The target, a DUF1573 domain-containing protein from Bacteroidota, has this sequence: MIIKKQVKTSCMRVLFITVLLATGLCSCNSEPSVLEIKGSDDSGSPEIKFTQLVHDFGKIEEGEKVACVFIFKNSGNKDLLISSATTSCGCTVPEFDDKPIPPGGDGKVEVVFDSVYRHGAQNKTITIMSNASKPMVILRIKAEVITKN
The starting binder, an 87-residue minibinder, has this one: DDPSLDRDIRRIIKQYKEQYEEFKKEYERDLEKRKKDKDSDEEDIREFIENMREEFEAYKKNFEKRFNEKYGLDFEKELEKFLKSQQ

The two are predicted to dock like this:
């Protein structure tokens, strides 16, 4: 481990100067195992990044069902898997991609809010669990439920 | 006693506290906006505060449930342990 770091640093400077003279020994100095990328296999993790964490439906009439989509990306270097999406009440129903999302891939969490039985200011949370290095993300929806007369 | 597990637990509890503080800040902004609304009265403000109190409790309970299921531990005990280690 330490030897690989020292060799890589030395090779970067030495490559400018001694490439011609040490080609045979450059495999020891430059990178005898240059094709081995161990750090990416052992040190990486999935990462989950949402484009927004809060959706505001504004004013809605009681009885309306409203929906939004939270888009996220796996910004890490391992497959991302969402293991659960739980809500603060049954009036809020989440749906999420349950298949692994490869590095750089996108996913979504769809949330439906049913305003029946609700009045006034509503703030509901959706707890997303995953195998990411930050394994818990809180999403929120907001609405002002008005009574129709 | 597992150092890697202990690091994972500390990281997750730190993330919980950070997200809680973000939630609290957003709540405080929404409350201040509602206090400035000409159509809001004291009963509307009281209802808003109570609804948000309920959401904070649900947030804590949901996290605690998932934490205990995932790690087979007691979230409250691990949180207390984390808080003591920050002194």
């Amino acid at each position: 481990m330490i030897i690989k770091k020292q060799v890589k640093t030395s090779c970067m400077r030495v490559l400018f100067i001694t490439v011609l003279l040490a080609t045979g020994l450059c495999s020891c100095n430059s990178e005898p195992s240059v094709l081995e990328i161990k750090g990416s296999d052992d040190s990486g993790s999935p990462e989950i990044k949402f484009t927004q964490l809060v959706h505001d439906f504004g004013k809605i009439e009681e009885g309306e069902k409203v929906a939004c989509v939270f888009i996220f990306k796996n910004s890490g270097n391992k497959d991302l898997l969402i293991s659960s999406a739980t809500t603060s009440c049954g009036c809020t129903v989440p749906e999420f991609d349950d298949k692994p999302i490869p590095p750089g891939g996108d996913g979504k969490v769809e949330v439906v809010f049913d305003s029946v039985y609700r009045h006034g200011a509503q703030n509901k949370t959706i707890t997303i669990m995953s195998n990411a290095s930050k394994p818990m993300v809180i999403l929120r929806i907001k609405a002002e439920v008005i009574t129709k007369n | 006693d597992d150092p890697s597990l202990d690091r994972d637990i500390r990281r997750i509890i730190k993330q919980y506290k950070e997200q809680y503080e973000e939630f609290k800040k957003e709540y405080e902004r929404d409350l201040e906006k509602r206090k400035k609304d000409k159509d809001s009265d004291e009963e509307d403000i009281r209802e808003f505060i109570e609804n948000m109190r309920e959401e904070f409790e649900a947030y804590k309970k949901n996290f605690e449930k998932r934490f205990n299921e995932k790690y087979g531990l007691d979230f409250e005990k691990e949180l207390e342990k984390f808080l003591k280690s920050q002194q």

The site on the target was a patch of neighboring strands with a loop at one edge. One strand region ran from A121 to M129 and offered mostly polar residues: N123, K124, T125 and T127. Another, from M136 to E144, began greasy with M136 and I138, then turned charged with R140, K142 and E144. The loop S133, K134 and P135 led into it, and T86 and S88 lay nearby.

The binder met this patch with two helices. On helix 1, R11 and Q15 hydrogen-bonded to the backbone of S133, I12 packed against P135, and Q19 and F23 followed the strand toward E26, D30 and R34, which paired with R140, K142 and E144. On helix 2, F48, N51, M52, E55, A58, Y59, N62, F63 and R66 ran across from A121 to M129.

All structures and outcomes here are computed, not measured, so real binding could turn out differently. Each mutant below was compared with the reference, meaning the best design up to that point, and replaced it only where stated.

The first mutant combined R34->E near the far end of helix 1 with E55->D in the middle of helix 2. It was a poorer predicted binder than the starting design, which stayed the reference. R34 had formed a salt bridge with the target's E144, while E55 had hydrogen-bonded to S88 and the backbone of T125 and paired with K124. The mutant's pose was too uncertain to show what replaced these contacts. Glutamate at 34 would probably repel E144, but with two edits made together the loss can't be assigned to either.

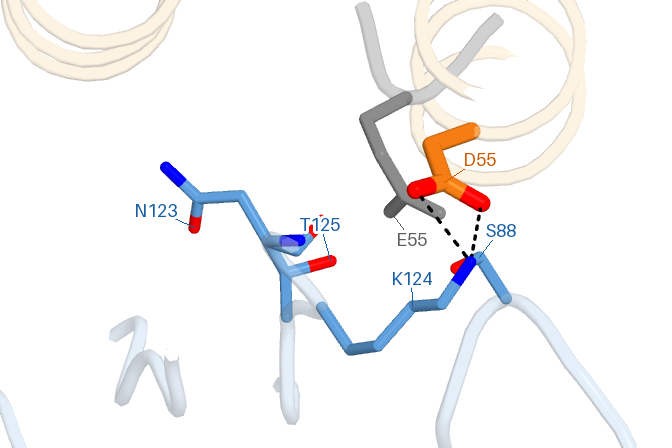
E55->D in the binder, near the target's S88, N123, K124 and T125, with the old side chain in gray, the new one in orange and target residues in blue. Only one of the repeated predictions is pictured each time, with dashes for its possible hydrogen bonds; some don't hold up in repeat predictions, and the text doesn't count them.

D30->W, also on helix 1, was inferior by the score, and the reference did not change. D30 had made a salt bridge with the target's K142. Tryptophan is large and carries no charge, so losing that pairing is a likely reason for the drop, though the model did not place the mutant firmly enough to show where the new ring went.

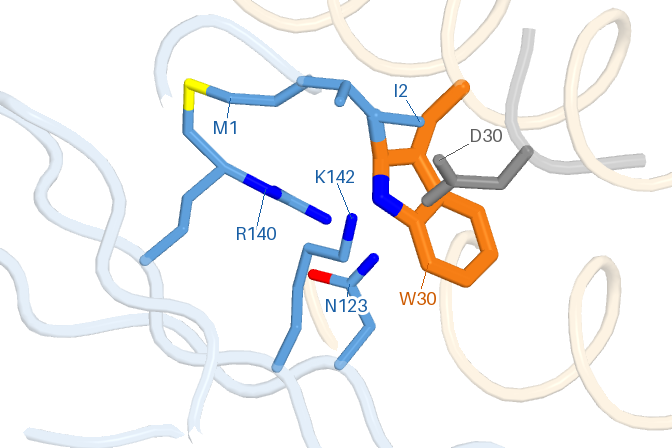
D30->W in the binder, shown with target residues M1, I2, N123, R140 and K142.

On helix 2, N51->A was predicted to diminish binding and was not kept. The side chain of N51 had hydrogen-bonded to the backbone of the target's A121. Alanine's methyl group cannot form such a bond, which probably accounts for the loss. No trustworthy pose was available to check whether other contacts moved as well.

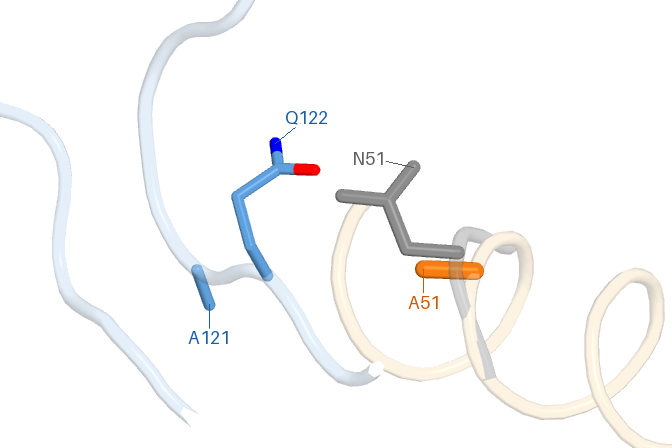
N51->A in the binder, laid onto the earlier design's pose, beside the target's A121 and Q122.

E26->K reversed a charge on helix 1. This mutant was also a poorer predicted binder, and the starting design remained the reference. E26 had packed along the target's R140 and made salt bridges with both R140 and K142. A lysine there brings a positive charge toward two others, so repulsion is the probable cause, although the mutant's own contacts could not be read with confidence.

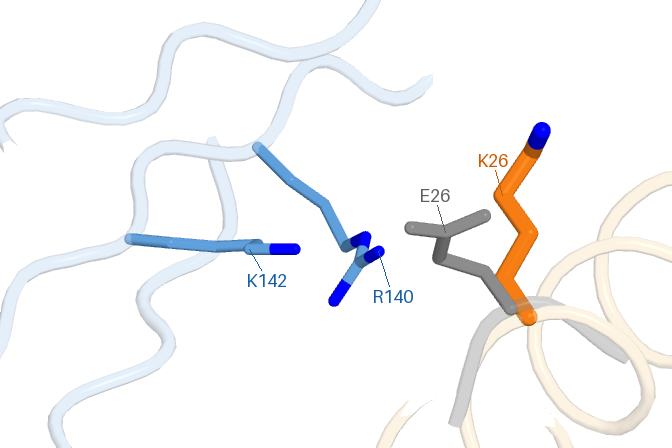
E26->K in the binder, laid onto the earlier design's pose, facing the target's R140 and K142.

F48->M, near the start of helix 2, scored level with the reference and was not carried forward. Phenylalanine and methionine both rested against the target's A121, and N51 picked up a hydrogen bond to the backbone of N123. Both side chains are greasy and of fair size, which may be all that this contact with a small alanine requires.

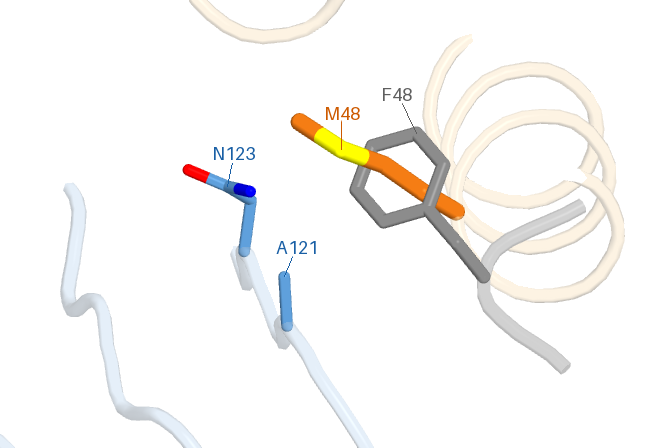
F48->M in the binder, with target residues A121 and N123.

R66->W sat toward the far end of helix 2. The mutant was a far better predicted binder and became the new reference. R66 had packed only on the target's M129, whereas W66 covered both M129 and P135. Elsewhere, Q19 came to rest on M136 and N51 hydrogen-bonded to K124. A broad aromatic ring suits a methionine and a proline better than a charged arginine does, which is a plausible source of the gain.

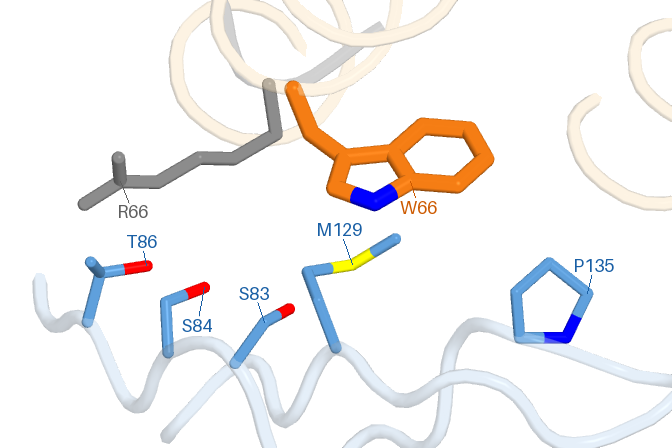
R66->W in the binder, surrounded by the target's S83, S84, T86, M129 and P135.

With W66 in place, E55->V was tried on helix 2. It was predicted to diminish binding severely, and the reference stood. E55 had been busy, with hydrogen bonds to S88, T125 and the backbone of T125, a salt bridge with K124, and packing on N123 and K124. Valine can neither pair with a lysine nor hydrogen-bond through its side chain, so it probably left these polar residues unsatisfied. The mutant's pose was not dependable enough to confirm this.

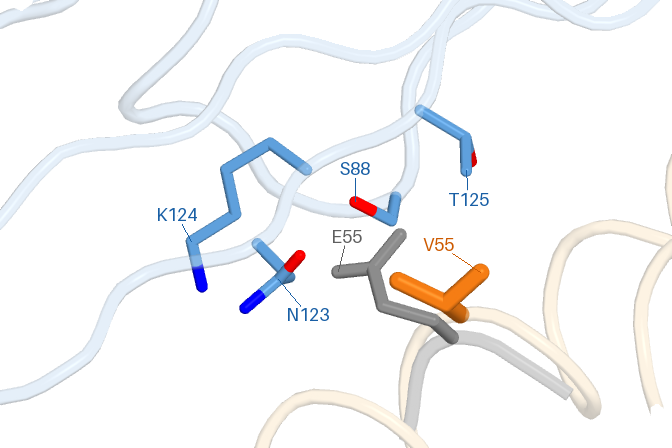
E55->V in the binder, among the target's S88, N123, K124 and T125.

The next mutant paired F23->M on helix 1 with E55->Q on helix 2. It was inferior by the score and was set aside. M23 had only marginal contact with T125 and I138, where F23 had packed on T125. Q55 still lay against S88, N123, K124 and T125 and hydrogen-bonded to the backbone of N123, but its salt bridge with K124 was gone, along with the earlier hydrogen bonds to S88 and T125. Loss of the negative charge may have mattered, but this mutant alone could not separate the two edits.

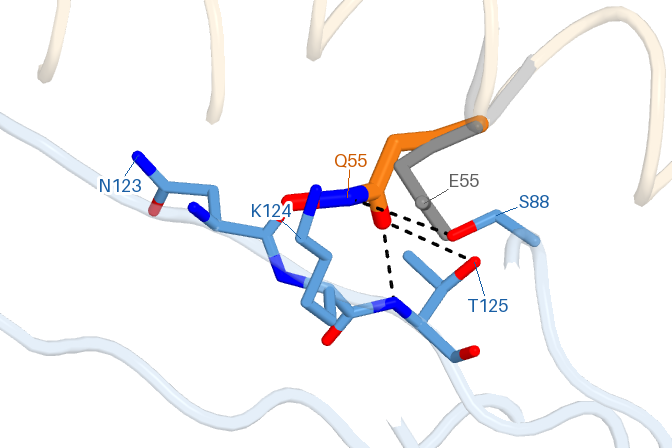
E55->Q in the binder, with the old binder laid onto the new pose, near the target's S88, N123, K124 and T125.

F23->M was then tested by itself. It was about equal to the reference as a predicted binder, and the reference was kept. The methionine touched T125 only lightly, so at this stage the phenylalanine's packing there seemed to add little. The comparison also suggests that E55->Q accounted for most of the previous mutant's loss, at least with methionine at 23.

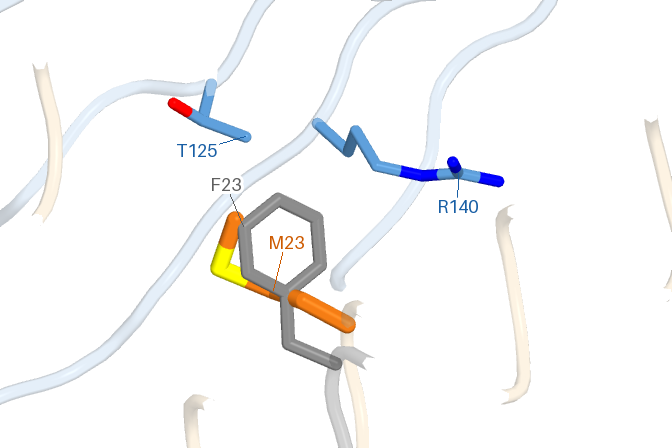
F23->M in the binder, beside the target's T125 and R140.

Y27->H, one turn along helix 1 from F23, was superior by the score and became the reference. Y27 had made no lasting contact with the target, while H27 packed on R140. Other contacts appeared too: F23 on I138, F48 on A121 and F63 on M129. The smaller, more polar histidine may simply fit better beside an arginine, but the gain could equally come from the added packing elsewhere.

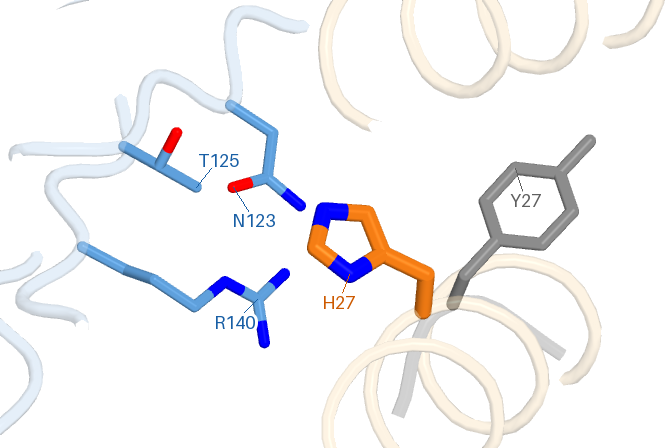
Y27->H in the binder, near the target's N123, T125 and R140.

E26->D kept the acid on helix 1 but shortened it. The mutant was on a par with the new reference by prediction and did not replace it. E26 had formed a salt bridge with the target's R140, and D26 made only slight contact with it. Since the lysine tried earlier at this position had cost binding by prediction, the sign of the charge may matter more here than a close pairing.

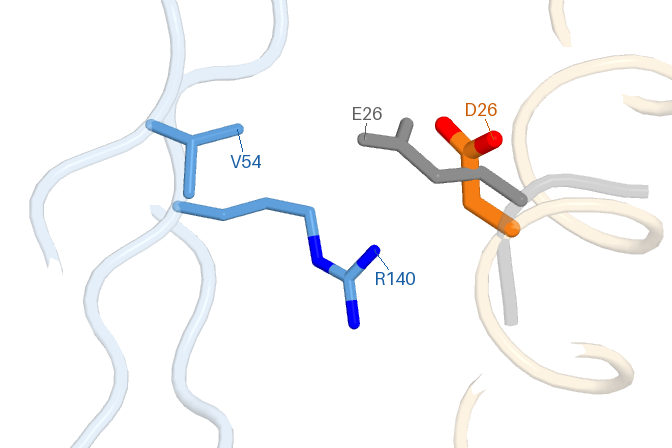
E26->D in the binder, with target residues V54 and R140.

N62->L, on the part of helix 2 facing T86 and T127, was a much poorer predicted binder, and the reference was retained. N62 had hydrogen-bonded to both threonines and packed on T127. L62 packed only on T86, and F63 lost its contact with M129. Leucine's greasy side chain can't hydrogen-bond to threonine, a likely part of the cost in this design.

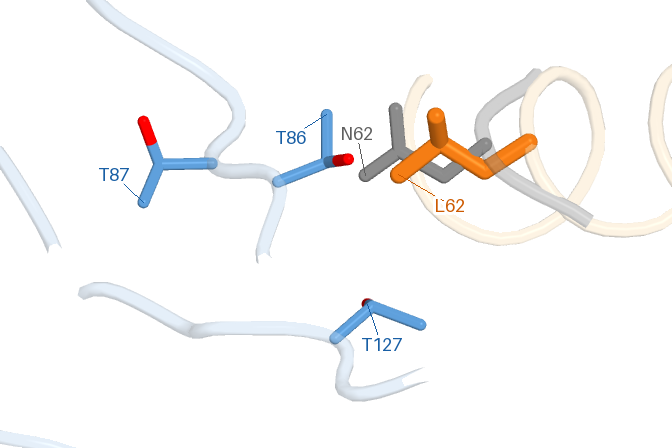
N62->L in the binder, close to the target's T86, T87 and T127.

Q15->F/E55->D changed both helices at once. The mutant was a better predicted binder and became the reference. Q15 had hydrogen-bonded to the backbone of S133 and packed on K134; F15 gave up that bond and packed on K134, P135 and M136. D55 kept a hydrogen bond to T125 but lost those to S88 and the T125 backbone. Q19 also let go of M136, and F48 of A121. The greasy contact with P135 and M136 could explain the improvement, but the pair of edits did not show which one was responsible.

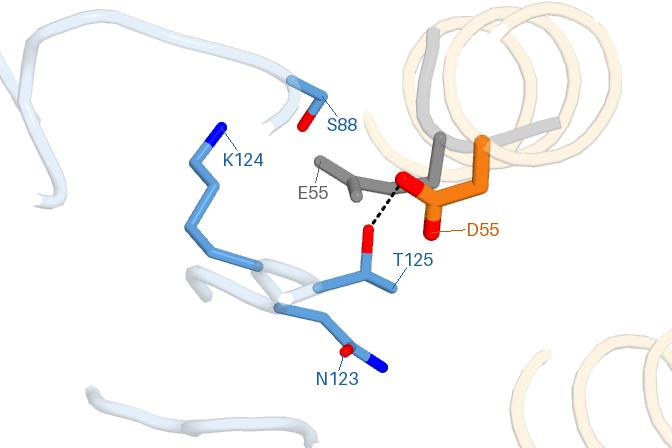
E55->D in the binder, in the Q15->F/E55->D mutant, near the target's S88, N123, K124 and T125.

F23->M came up again, now alongside F15 and D55. This time it was predicted to diminish binding by a wide margin, and the reference held. F23 had packed on T125 and I138, while M23 brushed T125 and R140. The whole binder also shifted, and D55 gained a hydrogen bond to S88. The same edit had been neutral before H27, F15 and D55 were present, so its cost depended on the surrounding design. The packing on I138, absent in that earlier reference, may be what the phenylalanine now supplied.

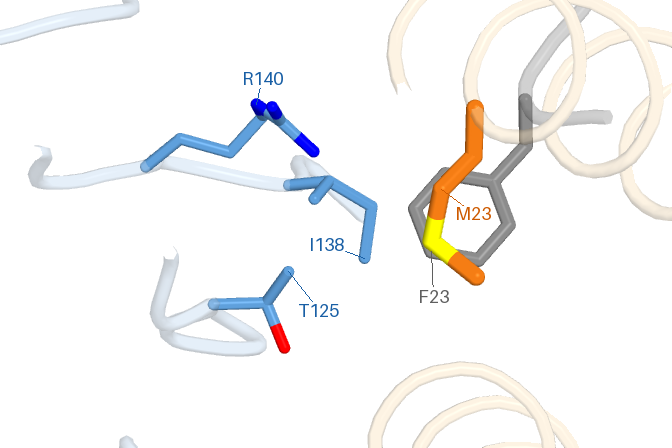
F23->M in the binder, with H27, F15 and D55 present, beside the target's T125, I138 and R140.

F15->V, on helix 1, was far inferior by the score and was rejected. F15 had packed on K134, P135 and M136, but V15 reached only K134. The pose moved, and Q19 regained its hydrogen bond to the backbone of M136, which did not make up the difference. Valine is greasy too, so its smaller size is the likelier problem.

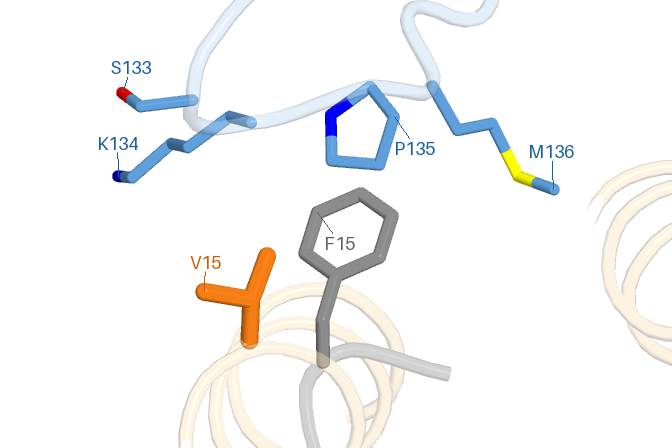
F15->V in the binder, against the target's S133, K134, P135 and M136.

N62->L was also repeated in the newer reference. Here it made no real difference to predicted binding and was not adopted. The hydrogen bonds to T86 and T127 were lost again, but L62 packed on both threonines this time, and Q19 packed on I138. D37 also came near the target's E144, a pairing of like charges. The broader packing may have offset the lost hydrogen bonds.

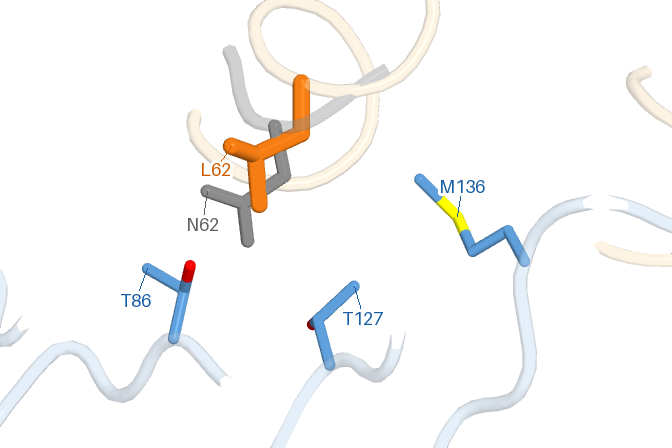
N62->L in the binder, with F15 and D55 present, near the target's T86, T127 and M136.

F15->Q restored the original residue at 15 while leaving D55 in place. The mutant was a much poorer predicted binder, so F15 stayed. Q15 packed on K134 but not on P135 or M136, and Q19 again hydrogen-bonded to the backbone of M136. This isolates F15 as a large contributor when D55 is present. Polar glutamine probably cannot replace the ring's greasy contact.

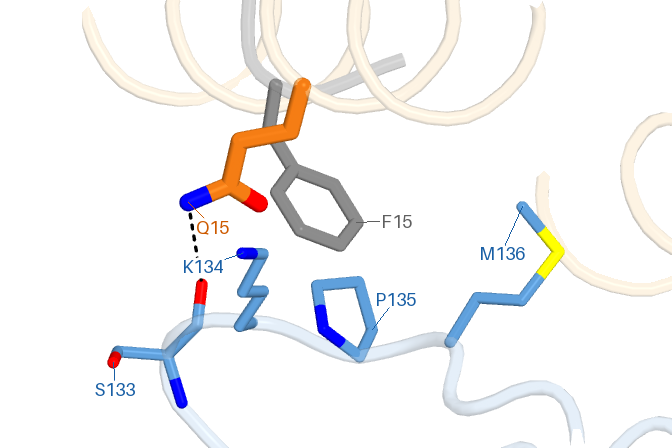
F15->Q in the binder, facing the target's S133, K134, P135 and M136.

Y59->F removed a single hydroxyl from helix 2. It was a poorer predicted binder, and the reference was unchanged. Both rings packed on the target's M136 and I138. N62 lost its contacts with T127, while Q19, D55 and A58 gained some with M136 and S88. These changes do not clearly explain the result, especially as N62->L had given up the same hydrogen bond to T127 at no predicted cost.

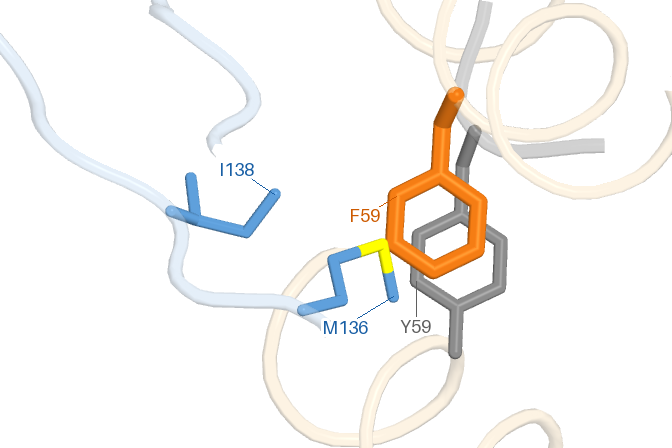
Y59->F in the binder, over the target's M136 and I138.

The best design overall was therefore the one carrying Q15->F, Y27->H, E55->D and R66->W, a far better predicted binder than the starting design: DDPSLDRDIRRIIKFYKEQYEEFKKEHERDLEKRKKDKDSDEEDIREFIENMREDFEAYKKNFEKWFNEKYGLDFEKELEKFLKSQQ

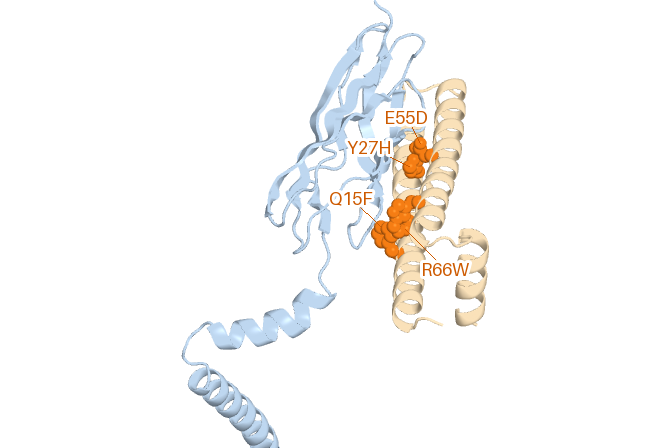
The whole complex of the final design, with the target in pale blue, the binder in pale orange and the side chains that differ from the start as orange spheres.

For this target, the predictions favor aromatic side chains where the binder meets the greasy loop and strand. Position 66 gained most from tryptophan against M129 and P135. Position 15 favored phenylalanine over K134, P135 and M136; valine and glutamine were both much worse there. Phenylalanine at 23 became important once it packed on I138 as well as T125, though methionine had done as well in an earlier design. Tyrosine was preferred to phenylalanine at 59, for reasons the contacts leave open.

The charged end of the site favors opposite charges. Position 26 wants an acid near R140, with aspartate matching glutamate and lysine doing worse, and an acid at 30 pairs with R140 and K142. Arginine at 34 suits E144, but its replacement was tested only together with another edit. Position 55, near K124 and T125, also appears to want an acid: valine was costly and glutamine probably was too. Aspartate is in the final design, but its own share of the gain was never isolated.

Asparagine at 51 was favored over alanine in the starting design. At 62 it is the safer choice, since leucine was harmful in one design and neutral in another. Histidine outdid tyrosine at 27, and position 48 accepted either phenylalanine or methionine. The predictions advise against positive charge facing R140 and K142, greasy replacements for the acid at 55, and small or polar side chains at 15. They also favor retesting an edit whenever its neighbors change, because positions 23 and 62 each gave different answers in different designs.